# Fitting a minibinder to a glutaredoxin

How does a small protein grip a surface that mixes charged side chains, nonpolar patches and exposed backbone? Covering the nonpolar parts is favorable, but polar groups that lose their water need new partners. That is the problem posed by this site on a glutaredoxin from Bacillota.

Target sequence: MEVIMYSNKRCPYCQRAIALLNEKNVKFDIIETSDNPEAFEEIKAKTGWKTVPQIFINGEFVGGFDDINALDKDGKLDIKLGIK

Starting binder, 93 residues: SNNNGGNGADDEALYDRIVALTREAFASGDEDEVDELIERIAELVAKGGISALERLLKLDLDELAKKYDNPDAVYIISSVYDQARHYLRKLRQ

Co-folded model of the target and the binder:
Amino acid sequence: MEVIMYSNKRCPYCQRAIALLNEKNVKFDIIETSDNPEAFEEIKAKTGWKTVPQIFINGEFVGGFDDINALDKDGKLDIKLGIK
Amino acid sequence: SNNNGGNGADDEALYDRIVALTREAFASGDEDEVDELIERIAELVAKGGISALERLLKLDLDELAKKYDNPDAVYIISSVYDQARHYLRKLRQ
Repeated sequence: MEVIMYSNKRCPYCQRAIALLNEKNVKFDIIETSDNPEAFEEIKAKTGWKTVPQIFINGEFVGGFDDINALDKDGKLDIKLGIK
Repeated sequence: SNNNGGNGADDEALYDRIVALTREAFASGDEDEVDELIERIAELVAKGGISALERLLKLDLDELAKKYDNPDAVYIISSVYDQARHYLRKLRQ
């Protein structure tokens, strides 16, 4: 299971997404956009999104904080994370 | 213009201020400017509703940010879009 988040250190929704993943006790990798501008340009082109966070689970783009929060409320996030 | 069709002139001035604050936030990265920007967006939406919000969402903030070479510009862009999404959901209720 691989979880990758494109993030900016100042963004509150990125911090909320981190908190939610920590509550799930899953390990995840953060790509800081201010330190990785070329990688972020590539991800923006791939997803069509220009905001952070951008969250990938096993290579699938699942969205930002609102999206993983909605999955969690529907009982579906644990399934995607492989913890249920 | 001498237009006094009610909210039109006040809304345009507030919109212009939001655009100016966005440029200043891109240039400086100052959190106080981002906080003020967010407060002015709330004010614009309260006055103009969905129409004002749609106008704000038409700004290409990613393109505008390129002029300022701010490595944290995406934080500002995300803050604006997240506020816009928040109000859009409330206005649809």

Every structure and effect here comes from computational prediction of the interface, and none is measured.

Each step alters the template, meaning the best design so far. Residues belong to the binder unless marked as the target's.

## 1. S79Y + D82N

In helix 5, Ser79 has no steady target contact, while Asp82 rests against target Tyr13. Would you expect this pair to improve, impair or maintain binding?

Result: It likely improves binding and becomes the template. Tyr79 covers target Pro12 and Tyr13, while Asn82 adds a hydrogen bond to the target's Val52 backbone. Nearby Gln83 also engages target Tyr13. Either the added ring or the neutral amide could explain the gain.

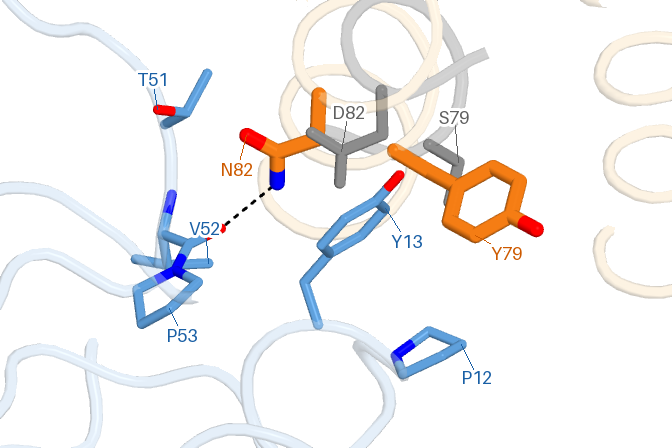
S79Y and D82N near target Pro12, Tyr13 and Val52, with old side chains gray, new ones orange and target residues blue. These views use one predicted model apiece and draw its polar contacts as dashes; the text goes by what most predictions agree on, which may be fewer bonds.

## 2. G29D + L57Y

Neither Gly29, in a loop, nor Leu57, in helix 3, touches the target consistently. Would these substitutions make the binder better?

Result: Probably, yes, and both carry forward. Neither new residue makes a lasting contact, so the contacts leave this gain unexplained.

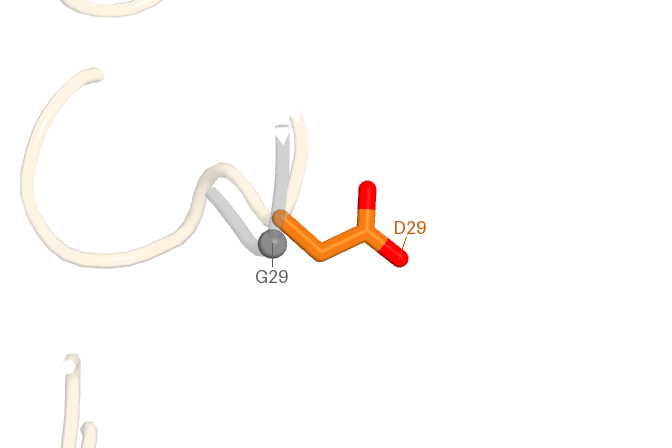
G29D, with no target residue close enough to draw.

## 3. D35E + V74A

Asp35 in helix 2 forms a salt bridge with target Arg10, and Val74 in helix 5 nestles against target Phe40 and Val52. Is this variant a stronger binder?

Result: No, it is predicted to be far weaker, so the template stays. Glu35 keeps the bridge, but Ala74 loses its contacts. Alanine may be too short for this nonpolar patch, though its effect is not isolated.

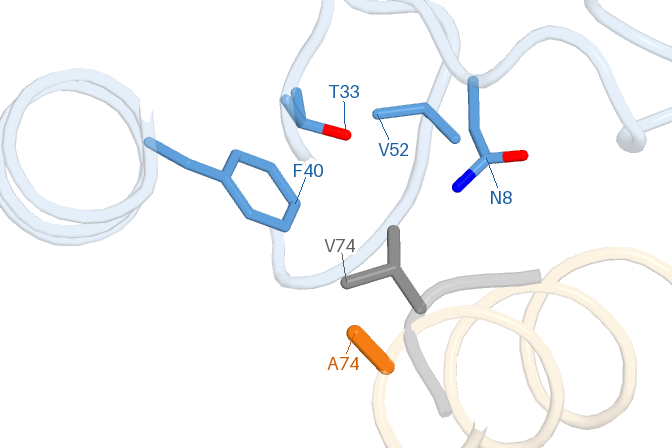
V74A near target Phe40 and Val52.

## 4. Y75Q + N82Q

Tyr75 in helix 5 lies across target Arg10, Cys11 and Pro12, while Asn82 bonds to the target's Val52 backbone. Do two glutamines improve binding?

Result: No, predicted binding is much worse, and the binder cannot be placed reliably. Losing the ring, lengthening the amide side chain, or both may be responsible.

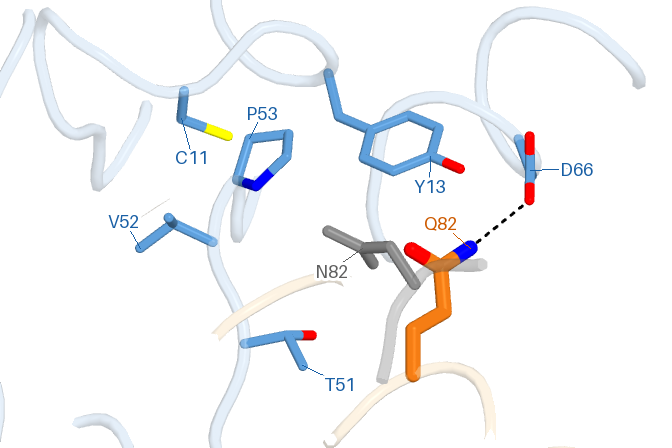
N82Q near target Tyr13 and Val52.

## 5. D72E + H86E

Loop residue Asp72 pairs with target Arg10, and His86 in helix 5 hydrogen-bonds to target Asp66. Will binding improve, suffer or hold?

Result: It likely suffers greatly, and no dependable complex emerges. Glu86 could repel target Asp66, and the longer Glu72 may also fit poorly.

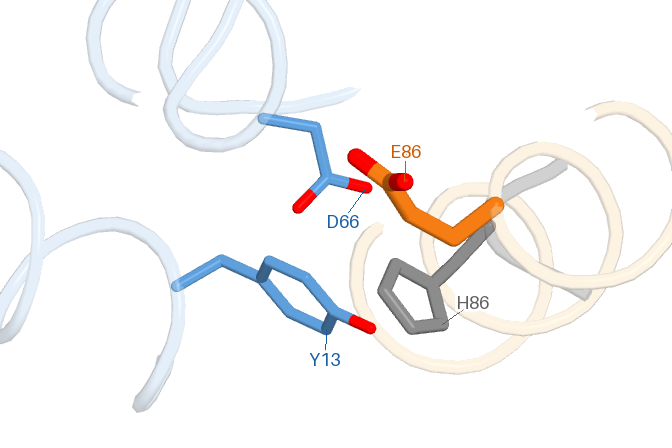
H86E near target Tyr13 and Asp66, with the variant laid onto the earlier design's pose.

## 6. Y79S + N82D

Tyr79 covers target Pro12 and Tyr13, and Asn82 bonds to the target's backbone. Would restoring the starting residues make the binder better?

Result: Probably not; it looks far worse, and its placement becomes uncertain. The pair appears to matter even with the step 2 substitutions present.

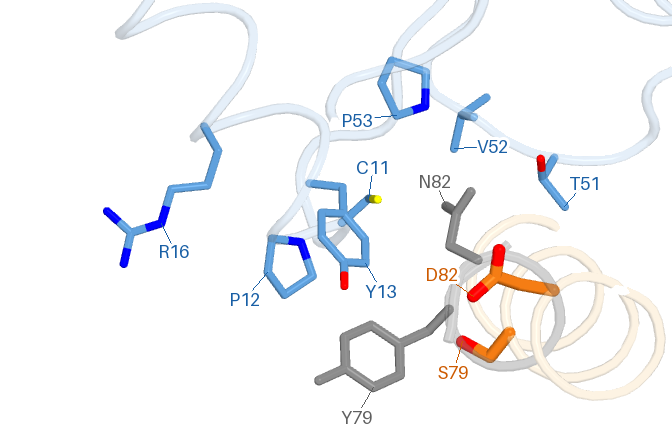
Y79S and N82D near target Pro12, Tyr13 and Val52.

## 7. R85K

Arg85 in helix 5 leans on target Trp49 and hydrogen-bonds to target Thr51. Is the lysine variant a stronger binder?

Result: No, it is modelled as weaker. Lys85 only grazes target Trp49 and Asp67. Since the charge is unchanged, arginine's flat, hydrogen-bonding guanidinium group is probably what suits this spot.

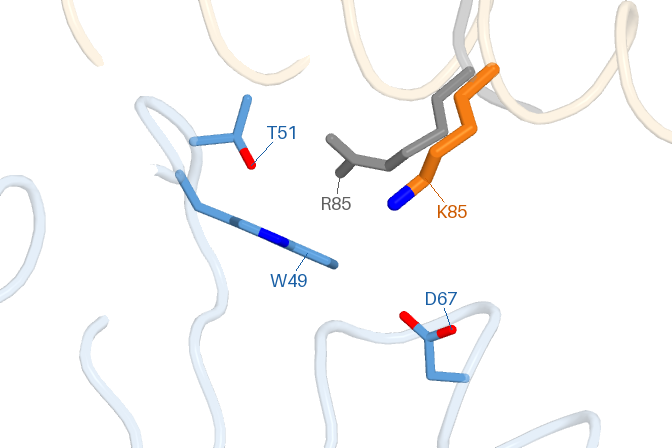
R85K near target Trp49, Thr51 and Asp67.

## 8. N82Y + H86L

Asn82 meets target Tyr13 and Val52, while His86 bonds to target Asp66. Does this more hydrophobic pair improve binding?

Result: No, computed binding is much worse. Tyr82 touches target Tyr13 and Asp66 but lacks the backbone bond, and Leu86 finds no steady partner. Extra bulk seems a poor exchange for matched hydrogen bonds.

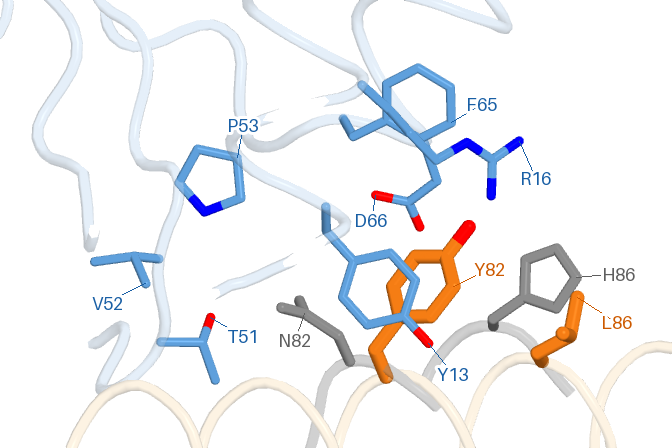
N82Y and H86L near target Tyr13, Val52 and Asp66.

## 9. S78W

Ser78 in helix 5 tucks against target Thr51 and Val52, hydrogen-bonding to the latter's backbone. Will tryptophan improve, impair or maintain binding?

Result: It likely impairs binding severely, leaving no trustworthy arrangement of the chains. The large ring probably cannot reproduce serine's close, hydrogen-bonded fit.

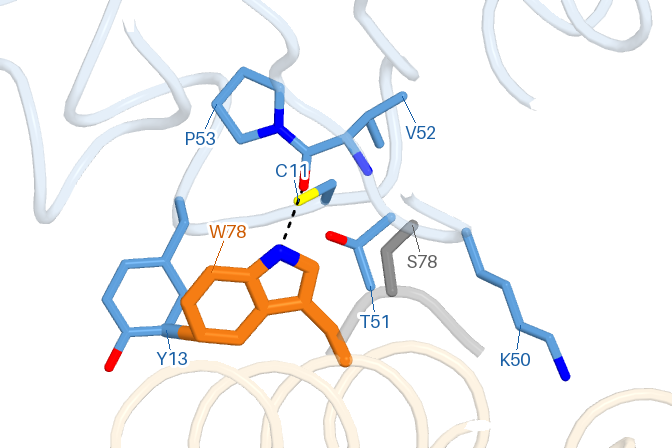
S78W near target Thr51 and Val52.

## 10. S78A + Q83I

Ser78 bonds to the target's Val52 backbone, and Gln83, further along helix 5, bonds to target Tyr13. Would nonpolar replacements make the binder better?

Result: Probably not; it looks much worse, with no reliable docking. Neither new side chain can hydrogen-bond. Small size alone may be insufficient at position 78, although Ile83 could also be to blame.

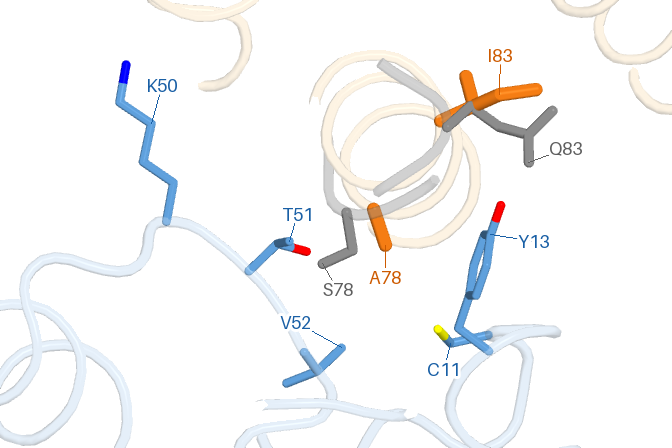
S78A and Q83I near target Tyr13, Thr51 and Val52.

## 11. V34W + D72E

Val34 in helix 2 just brushes target Arg10, the salt-bridge partner of Asp72. Is this variant a stronger binder?

Result: No, it is expected to be far weaker, and its position is unresolved. Trp34 may crowd the arginine. D72E, shared with step 5, is also suspect, but neither step isolates it.

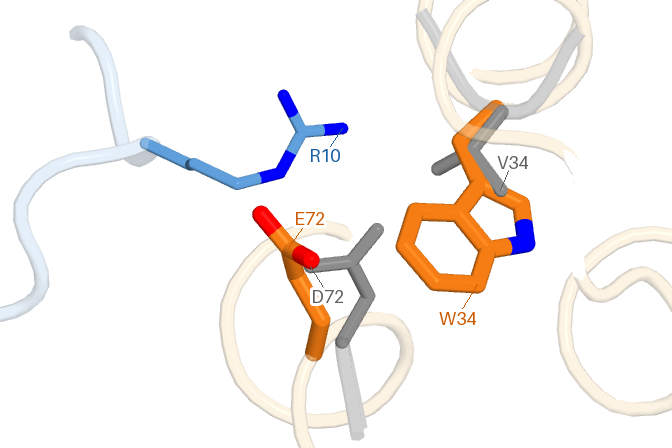
V34W and D72E near target Arg10, with the variant laid onto the earlier design's pose.

## 12. Q83E

Gln83 lies against target Tyr13 and hydrogen-bonds to it. Does glutamate improve binding?

Result: Yes, in the prediction, and Q83E joins the template. Glu83 keeps both contacts. Its similarly shaped but charged end may accept a stronger hydrogen bond from the tyrosine hydroxyl.

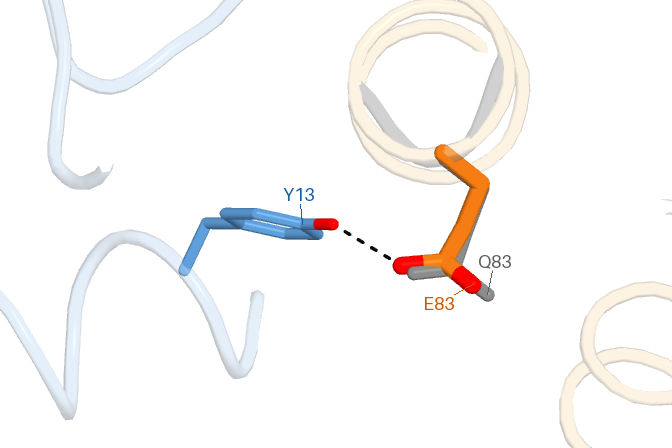
Q83E beside target Tyr13.

## 13. I77E + S78Y

Ile77 in helix 5 skims target Lys50, while Ser78 holds the target's Val52 backbone. Do you expect better, worse or unchanged binding?

Result: Likely far worse. Glu77 has no stable contact, and Tyr78 reaches target Asn8, Cys11 and Val52 without the backbone bond. Glu31 and Asp35 lose contacts with target Arg10, suggesting that the binder shifts.

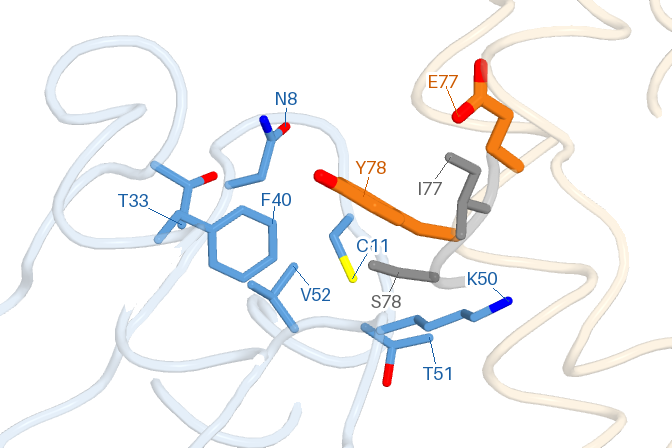
I77E and S78Y near target Asn8, Cys11, Lys50 and Val52.

## 14. N82V + E83M

Asn82 and Glu83 hydrogen-bond to target Val52 and Tyr13, respectively. Would these nonpolar residues make the binder better?

Result: Probably not; it looks far worse. Both still touch target Tyr13, but both hydrogen bonds disappear. Contact alone appears insufficient here.

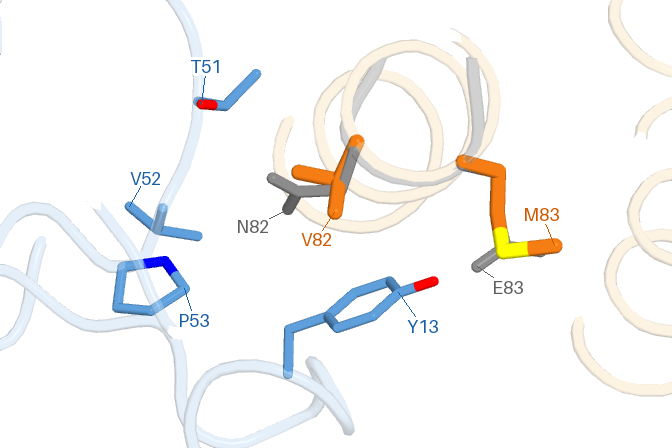
N82V and E83M near target Tyr13, Thr51 and Val52.

## 15. D72A + Y75M

Asp72 bridges to target Arg10, and Tyr75 spans target Arg10, Cys11 and Pro12. Is this variant a stronger binder?

Result: No, it is predicted to be weaker. Ala72 gives up the salt bridge, while Met75 retains target Arg10 and Cys11 but misses the proline. Methionine may partly stand in for the ring.

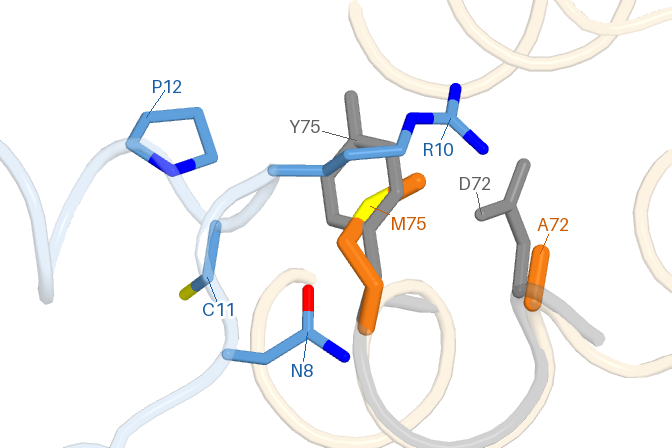
D72A and Y75M near target Arg10, Cys11 and Pro12.

## 16. D35Y

Asp35 pairs its negative charge with target Arg10. Does tyrosine improve binding?

Result: No, modelled binding falls sharply. Tyr35 hardly reaches the arginine, and this lone substitution points to the lost salt bridge as the cause.

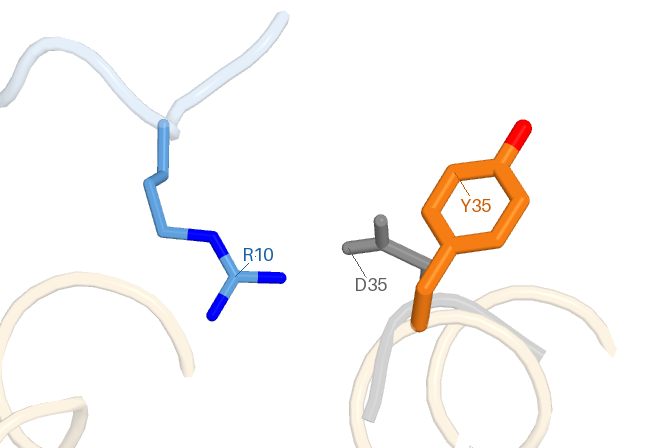
D35Y beside target Arg10.

## 17. D62Y + Y81D

Asp62 in helix 4 bridges target Lys44 and Lys50, while Tyr81 in helix 5 rests on target Lys50 and Thr51. Will the swap improve, impair or maintain binding?

Result: It likely impairs binding greatly. Tyr62 touches target Lys50 and bonds to its backbone, but both salt bridges vanish. Asp81 keeps only target Thr51, to which Arg85 no longer bonds. Lost charge pairing and lost packing may both contribute.

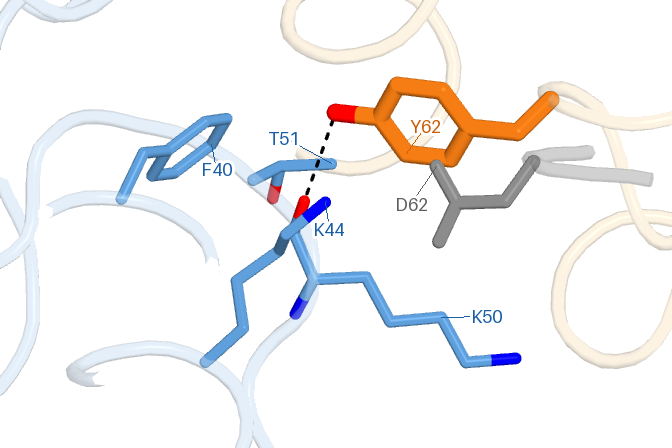
D62Y near target Lys44 and Lys50.

## 18. N82Y + H86K

Asn82 bonds to the target's Val52 backbone, and His86 to target Asp66. Would this pair make the binder better?

Result: Probably not; it looks much worse. Tyr82 sits against target Tyr13 and Thr51, again without the backbone bond. Lys86 finds no steady partner despite the nearby acid, suggesting that geometry matters alongside charge.

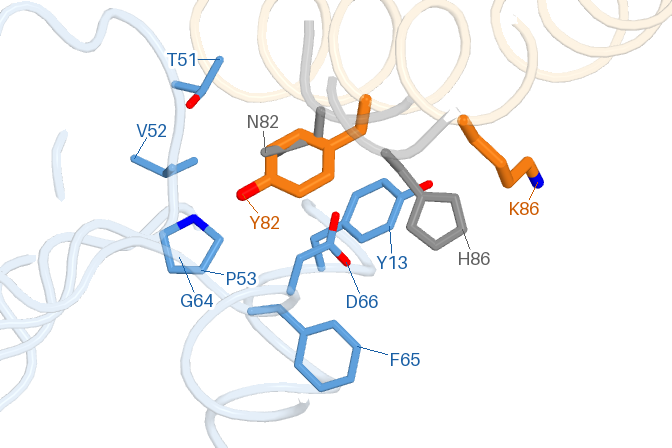
N82Y and H86K near target Tyr13, Thr51 and Asp66.

## 19. E83Y + R85V

Glu83 bonds to target Tyr13, while Arg85 engages target Trp49 and Thr51. Is this variant a stronger binder?

Result: No, it is computed to be far weaker, with no clear binding orientation. Valine probably lacks arginine's reach, and tyrosine may be a poor replacement for the carboxylate.

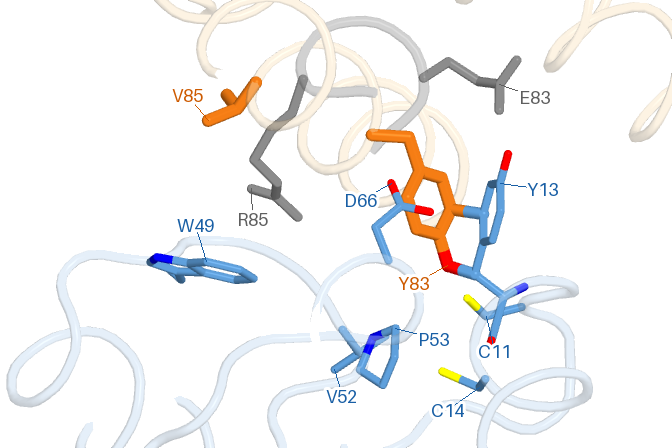
E83Y and R85V near target Tyr13 and Trp49.

## What this target wants

The best design is the template from step 12, carrying G29D + L57Y + S79Y + D82N + Q83E. It is predicted to bind far better than the start, with a confidently modelled interface.

Final sequence: SNNNGGNGADDEALYDRIVALTREAFASDDEDEVDELIERIAELVAKGGISALERLYKLDLDELAKKYDNPDAVYIISYVYNEARHYLRKLRQ

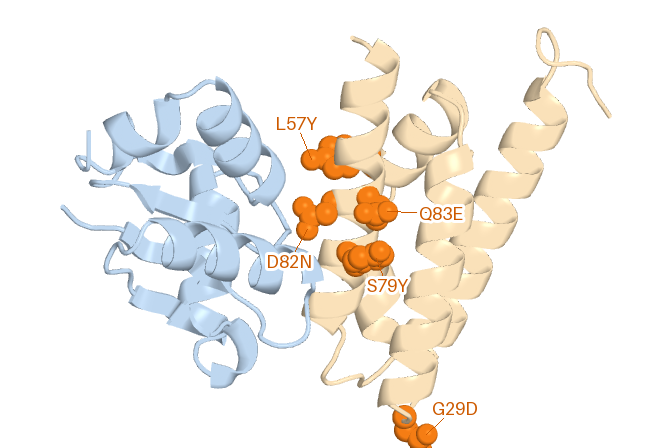
The final complex, with the target pale blue, the binder pale orange and side chains that differ from the start as orange spheres.

The predictions favor an interface built on helix 5, with compact hydrogen-bonding residues, Ser78 and Asn82, facing the target's Val52 backbone. Around them, Val74 covers a nonpolar patch, Tyr75 and Tyr79 cover the target's stretch from Arg10 to Tyr13, and Tyr81 meets target Lys50 and Thr51.

They also favor specific polar partners: Glu83 for target Tyr13, Arg85 for target Trp49 and Thr51, and His86 for target Asp66. Acids at positions 31, 35 and 72 surround target Arg10, Asp62 pairs with target Lys44 and Lys50, and Arg89 with target Asp67.

The evidence is clearest at positions 35, 78, 83 and 85, where substitutions are tested alone. Overall, the predictions argue against bulk at 78 or 82, trimming the packing residues, and trading salt bridges or hydrogen bonds for hydrophobic contact.